# Nanobody design against Escherichia coli FlgM

The target is the flagellin biosynthesis protein FlgM from Escherichia coli.

Target sequence: MAYHSPDVTLHYPYLRRMSWAQITAAAEDAEIHHDYARALILWQHAYHAATLTLNKNLAVAKIDFCIKL

Starting nanobody, numbered sequentially along the chain: QVQLVESGGGLVQAGGSLRLSCAASGFTFDPIAMYWYRQAPGKEREWVAAILGFVPLTRYADSVKGRFTISRDNAKNTVYLQMNSLKPEDTAVYYCNVLLRISPDYTGRYWGQGTQVTVSA

In silico complex, binder last:
Amino acid sequence: MAYHSPDVTLHYPYLRRMSWAQITAAAEDAEIHHDYARALILWQHAYHAATLTLNKNLAVAKIDFCIKL
Amino acid sequence: QVQLVESGGGLVQAGGSLRLSCAASGFTFDPIAMYWYRQAPGKEREWVAAILGFVPLTRYADSVKGRFTISRDNAKNTVYLQMNSLKPEDTAVYYCNVLLRISPDYTGRYWGQGTQVTVSA
């Protein structure tokens, strides 16, 4: 299952090879499944993957949504 | 298994300072957001502060902004809460916690045992 141990999802090189589009889609999937721990990790990766200020701001807004849950 | 151990609580006069520590183990610490909550007598637990793992972002409850600072030391798997300008209303048991996925269908918070902070007038 895609939601096994949080430690497994953090270590796997999927995140290093993923584009902005792939990372944000995974982050939104985590949110849909109420996996806000995984969503927070993915939005932080999205923040670092973003090259446009608009996308960095989106990542921060999503972090702010998930951090309080 | 996940373990969180808070320390640094105590009795302090209003206007004073304390630094709380939370030693974490049983999960990969570096990328994980860490949180402080507190629970005053007769009240529900309330969020105090959060710090992210990858992005240098911290967030605070309005009641503590400008007085409290959350930080982390990833080499020591430890999160800190520096509490300055303490007020009697800050009297509470302070808990660190982490939000982790505990099963395919559940994300949950793991809590430490807490550390008592008492601020006398």
């Amino acid at each position: 299952m895609a939601y096994h141990s949080p430690d497994v999802t953090l270590h796997y090189p999927y995140l290093r090879r993923m584009s902005w589009a792939q990372i944000t889609a995974a982050a939104e999937d985590a949110e849909i499944h109420h996996d806000y721990a995984r969503a927070l990790i993915l939005w932080q990766h999205a923040y670092h993957a973003a090259t446009l200020t608009l996308n960095k701001n989106l990542a921060v807004a999503k972090i702010d949504f998930c951090i309080k849950l | 298994q996940v373990q969180l151990v808070e320390s640094g609580g105590g009795l302090v006069q209003a206007g004073g300072s304390l630094r709380l520590s939370c030693a974490a183990s049983g999960f990969t610490f570096d990328p994980i957001a860490m949180y402080w909550y507190r629970q005053a007598p007769g009240k529900e637990r309330e969020w105090v502060a959060a710090i992210l793992g990858f992005v240098p972002l911290t967030r605070y409850a309005d009641s503590v902004k400008g007085r409290f600072t959350i930080s982390r030391d990833n080499a020591k798997n430890t999160v800190y809460l520096q509490m300055n300008s303490l007020k009697p209303e800050d009297t509470a048991v302070y808990y660190c916690n982490v939000l982790l996925r505990i099963s395919p269908d559940y994300t949950g918070r793991y809590w430490g045992q807490g550390t008592q902070v008492t601020v006398s007038a």

All structures and binding outcomes here are computer predictions, not measurements.

## CDR2 and the target's D64

Changing R to I at position 59, in CDR2, gives a predicted loss. The binder's R59 forms a salt bridge with D64 on a target helix. Isoleucine cannot pair with that carboxylate, and the model finds no reliable binding arrangement.

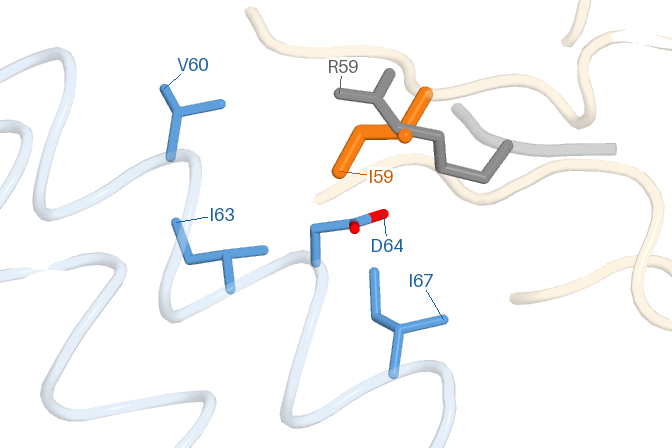
R to I at position 59, with the old side chain gray, the new one orange and target residues V60, I63, D64 and I67 blue. In every panel, a dashed line is a polar contact in that particular model; some don't hold up in repeat predictions, and the text doesn't count them.

R to H at position 59 is also expected to reduce affinity. Histidine is polar, but shorter than arginine and mostly uncharged at neutral pH, and again the pose is uncertain. Both results suggest that the target's D64 needs a long, positively charged partner, so R59 stays.

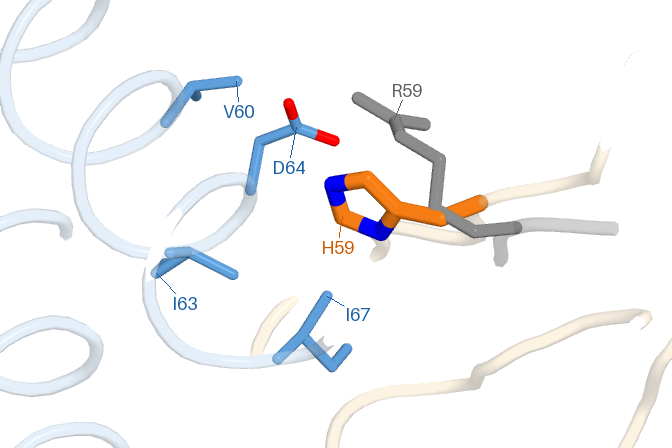
R to H at position 59, beside target residues V60, I63, D64 and I67.

## CDR1 and CDR2 around I41 and Q44

With I to Y at position 32, in CDR1, the design makes a predicted gain. The isoleucine only grazes the target's I41, whereas tyrosine rests against it, probably burying more hydrophobic surface. The binder's L57 also picks up the target's I63. This design becomes the parent sequence.

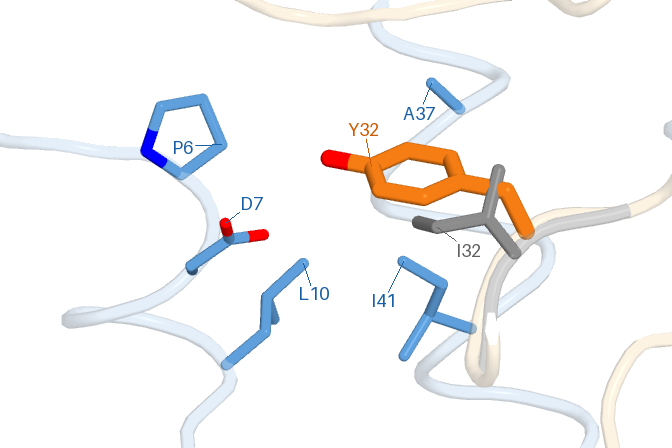
I to Y at position 32, with target residues P6, D7, L10, A37 and I41.

V to F at position 55, in CDR2, brings a predicted loss. Valine sits against the target's Q44, Y47 and H48. Phenylalanine reaches Y12 and H45 but leaves Y47, and the pose shifts. The binder's F54 gains other contacts but loses its backbone hydrogen bond to H48, while L52 comes off the target's I67. The ring appears too large to fit without displacing its neighbors, and V55 is kept.

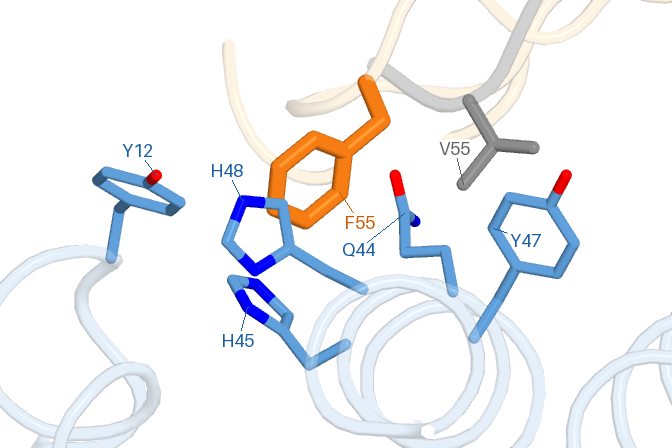
V to F at position 55, with target residues Y12, Q44, H45, Y47 and H48.

Next door, F to L at position 54 is expected to enhance affinity. Both residues lie against the target's Q44 and H45 and hydrogen-bond through the backbone to Q44 and H48, while the binder's L57 loses its contact with I63. These contacts do not explain the gain, though a smaller, nonaromatic side chain may settle more easily against the helix. The parent sequence now carries Y32 and L54.

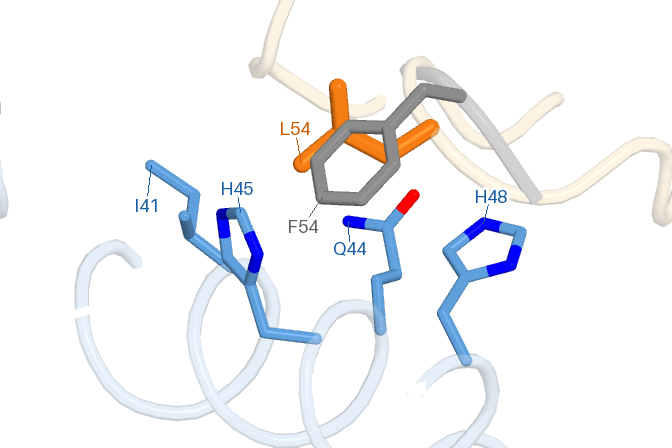
F to L at position 54, with target residues I41, Q44, H45 and H48.

## Around the target's I67 and D35

Y to M at position 35, in CDR1, produces a predicted loss. Tyrosine both covers the target's I67 and hydrogen-bonds to its backbone. Methionine keeps the hydrophobic contact but has no side-chain donor, and the binder's L52 slips off I67. New hydrogen bonds from the binder's R109 to the backbone of I67 and L69 apparently do not compensate, and the change is dropped.

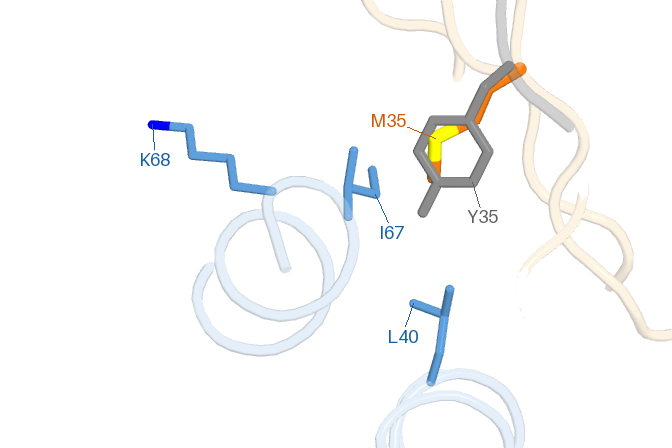
Y to M at position 35, with target residues L40, I67 and K68.

Combining V to A at position 55 with R to K at position 101 is expected to reduce affinity. Alanine retains the target's Q44 but cannot reach Y47 or H48. In CDR3, lysine keeps the salt bridge to the target's D35 and touches Y3, but loses arginine's hydrogen bond to the H33 backbone. The binder's Y32 also loses a hydrogen bond to the target's P6 backbone. The shortened side chain at 55 is a plausible cause, but this design cannot separate the changes, and neither is kept.

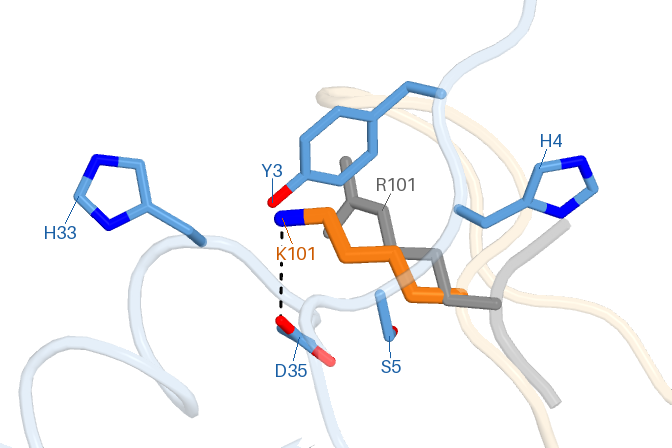
R to K at position 101, with target residues Y3, H4, S5, H33 and D35.

A predicted loss follows L to P at position 52, in CDR2. Leucine spans the target's Q44, I63 and I67, while proline reaches only I67. Nearby binder residues make new contacts, but L99 leaves the target's Y36. Proline probably fills this site too little and may also constrain the loop, so L52 remains.

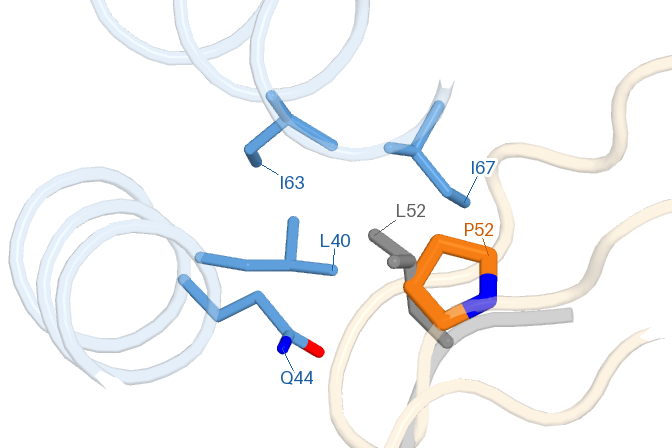
L to P at position 52, with target residues L40, Q44, I63 and I67.

R to Q at position 101 leaves predicted affinity about the same. Glutamine gives up the salt bridge with the target's D35 and the hydrogen bond to H33, touching S5 instead. This charge pair therefore seems more dispensable than the one at position 59, perhaps because the target's loops offer alternative contacts. The parent sequence stands.

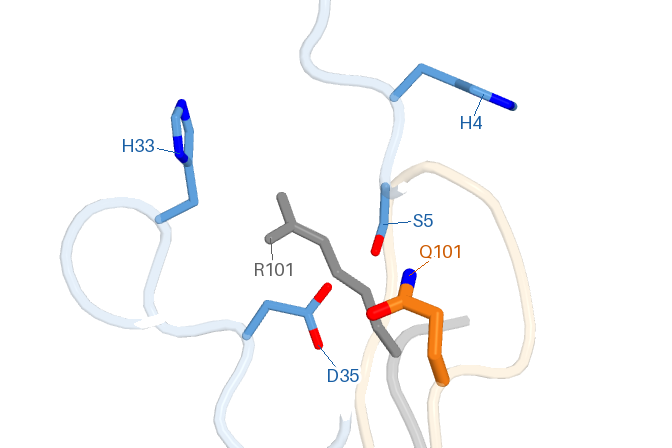
R to Q at position 101, with target residues H4, S5, H33 and D35.

Further along CDR3, P to R at position 104 makes no appreciable predicted difference. Either side chain leans on the target's Y3, and the added charge finds no partner. Elsewhere the binder's P31 gains a backbone hydrogen bond to Q44 as Y32 loses its bond to P6. The change is not carried forward.

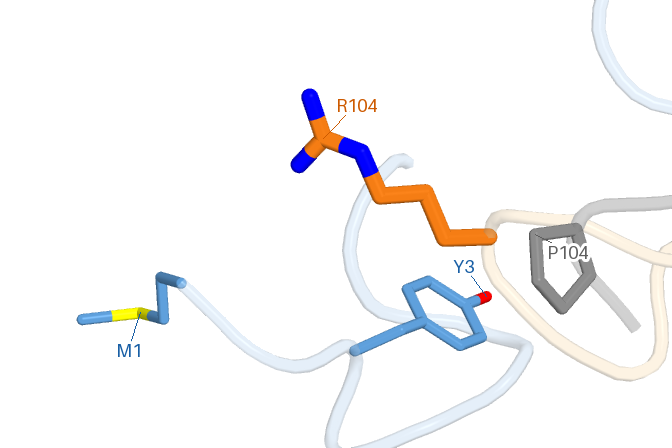
P to R at position 104, with the old binder laid onto the new pose, beside target residues M1 and Y3.

Together, Y to W at position 35 and R to K at position 101 give a predicted gain. Tryptophan preserves the contact and backbone hydrogen bond with the target's I67, and its broader ring also reaches L40. Lysine retains the salt bridge to the target's D35 but not the bond to H33. The binder's R109 gains a hydrogen bond to the L69 backbone, and Y32 loses its bond to P6. Extra hydrophobic burial by tryptophan is an attractive explanation, though neither change is tested alone against this parent. Both enter the parent sequence.

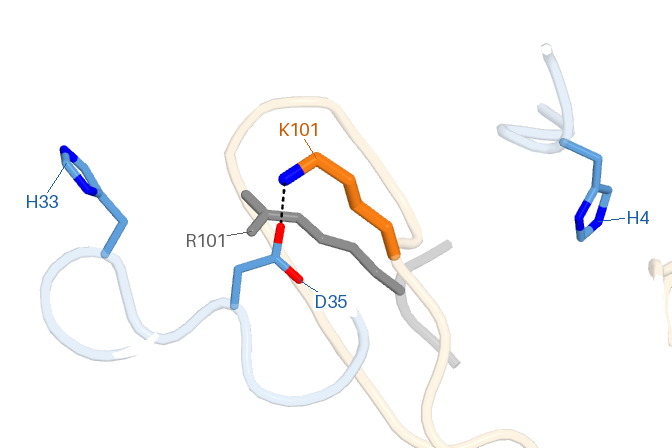
R to K at position 101, with target residues H4, H33 and D35.

## The helical face from L40 to I67

Pairing F to L at position 27 with W to L at position 35 is expected to reduce affinity. Position 27, in CDR1, makes no consistent target contact with either residue. Leucine at 35 loses the target's L40 and the hydrogen bond, and only brushes I67. The pose shifts, and despite some new contacts, the binder's P31, V55 and L99 lose I41, H48 and Y36, respectively. Removing the indole could account for this, but position 27 may affect the loop's shape. Neither change is kept.

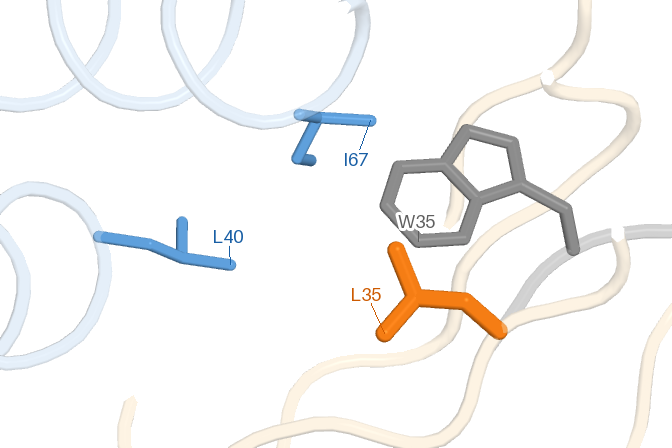
W to L at position 35, with target residues L40 and I67.

For L to G at position 52, the predicted loss is large. Glycine removes the side chain that spans the target's Q44, I63 and I67, and no dependable pose emerges. Taken with the proline result, this suggests that leucine's hydrophobic bulk is central to the interface, and it stays.

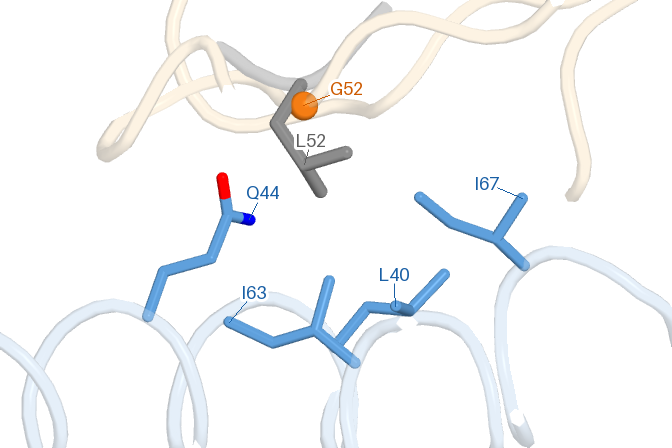
L to G at position 52, with target residues L40, Q44, I63 and I67.

G to R at position 53 is expected to reduce affinity. Glycine's backbone hydrogen-bonds to the target's Q44, whereas arginine loses that bond and hardly meets Q44, although the binder's L52 and L54 gain contacts with L40 and I41. This stretch of CDR2 may need glycine's small size or backbone freedom, and the parent sequence keeps it.

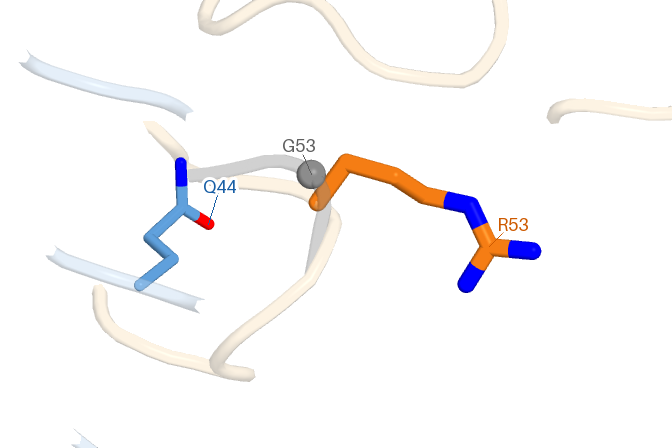
G to R at position 53, beside target residue Q44.

L to Y at position 54 yields a predicted loss. Tyrosine keeps leucine's contacts with the target's Q44, H45 and H48 and even adds I41, so the contacts offer no explanation. Both phenylalanine and tyrosine fare worse than leucine here, suggesting that an aromatic ring fits less comfortably. L54 is retained.

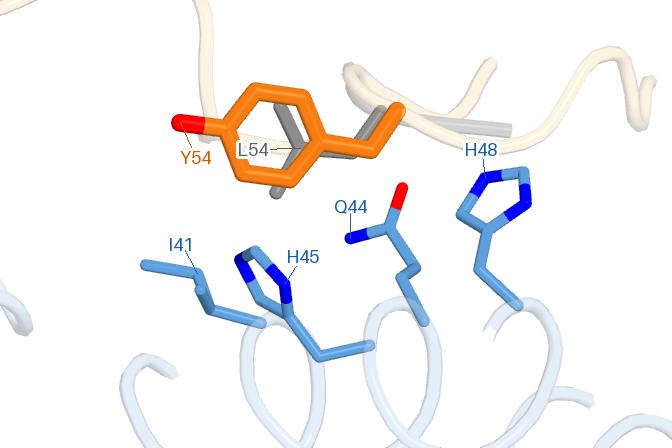
L to Y at position 54, with target residues I41, Q44, H45 and H48.

W to M at position 35 is expected to reduce affinity sharply. Methionine still touches the target's I67 but loses L40 and the backbone hydrogen bond. As with the earlier methionine, the binder's R109 bonds to the I67 backbone while L52 loses contact with I67. This single change suggests that hydrophobicity alone cannot replace a broad ring bearing a hydrogen-bond donor, so W35 stays.

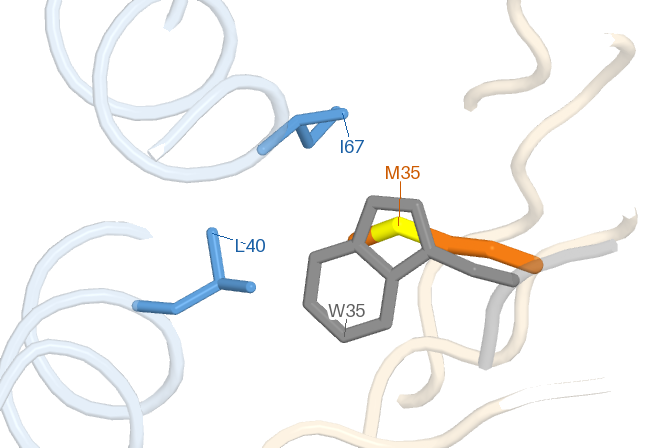
W to M at position 35, with target residues L40 and I67.

W to L at position 35 with L to I at position 100 gives a large predicted loss. Leucine at 35 contacts the target's I67 but lacks both the L40 contact and the hydrogen bond. Position 100, in CDR3, only skims the target's H4 and A37 before the change, and A37 after it. The binder's Y37 and W47 move in on I67 and L54 reaches I41, but P31 and Y32 lose I41, and L54 loses H45. The result fits the other replacements of tryptophan, although a contribution from position 100 cannot be excluded. Both changes are dropped.

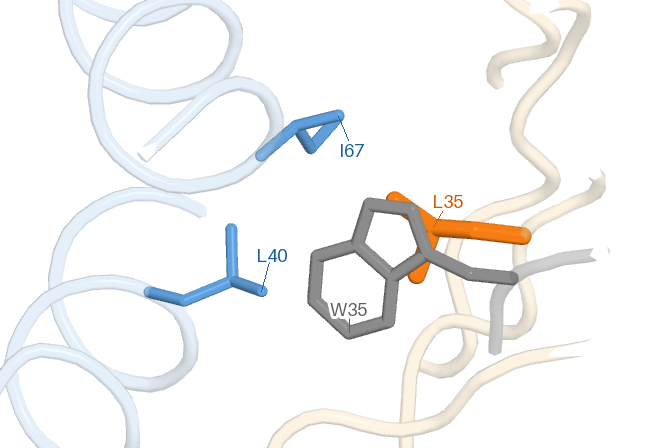
W to L at position 35, with target residues L40 and I67.

## What FlgM wants from a binder

The best design carries I to Y at position 32, Y to W at position 35, F to L at position 54 and R to K at position 101. It shows a large predicted gain over the start, with a confidently modelled interface.

Final sequence: QVQLVESGGGLVQAGGSLRLSCAASGFTFDPYAMWWYRQAPGKEREWVAAILGLVPLTRYADSVKGRFTISRDNAKNTVYLQMNSLKPEDTAVYYCNVLLKISPDYTGRYWGQGTQVTVSA

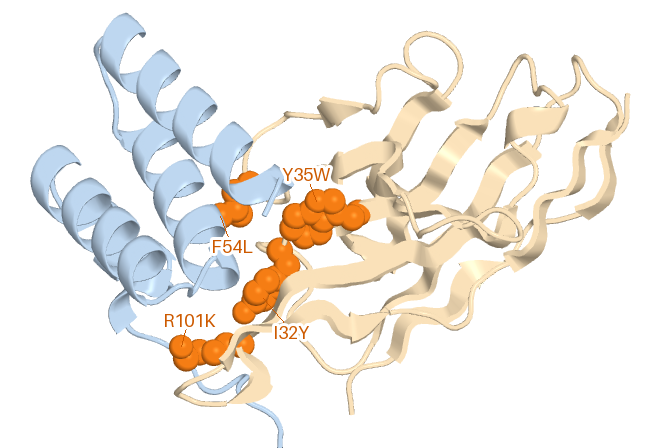
The whole final complex, with the target pale blue, the binder pale orange and the side chains that differ from the start as orange spheres.

The predictions favor close hydrophobic coverage of the target's L40, I41, I63 and I67. On the binder, that means tyrosine at 32, leucine at 52, and an aromatic hydrogen-bond donor at 35, where the best design has tryptophan. Around the target's Q44 to H48, they favor glycine at 53, leucine at 54 and valine at 55, all hydrogen-bonding through their backbones. Arginine at 59 is the preferred partner for the target's D64, while CDR3 positions 101 and 104 appear more tolerant.

The predictions disfavor removing the charge at 59, shrinking 52, placing a bulky residue at 53, putting aromatic rings at 54 or 55, and using methionine, or probably leucine, at 35.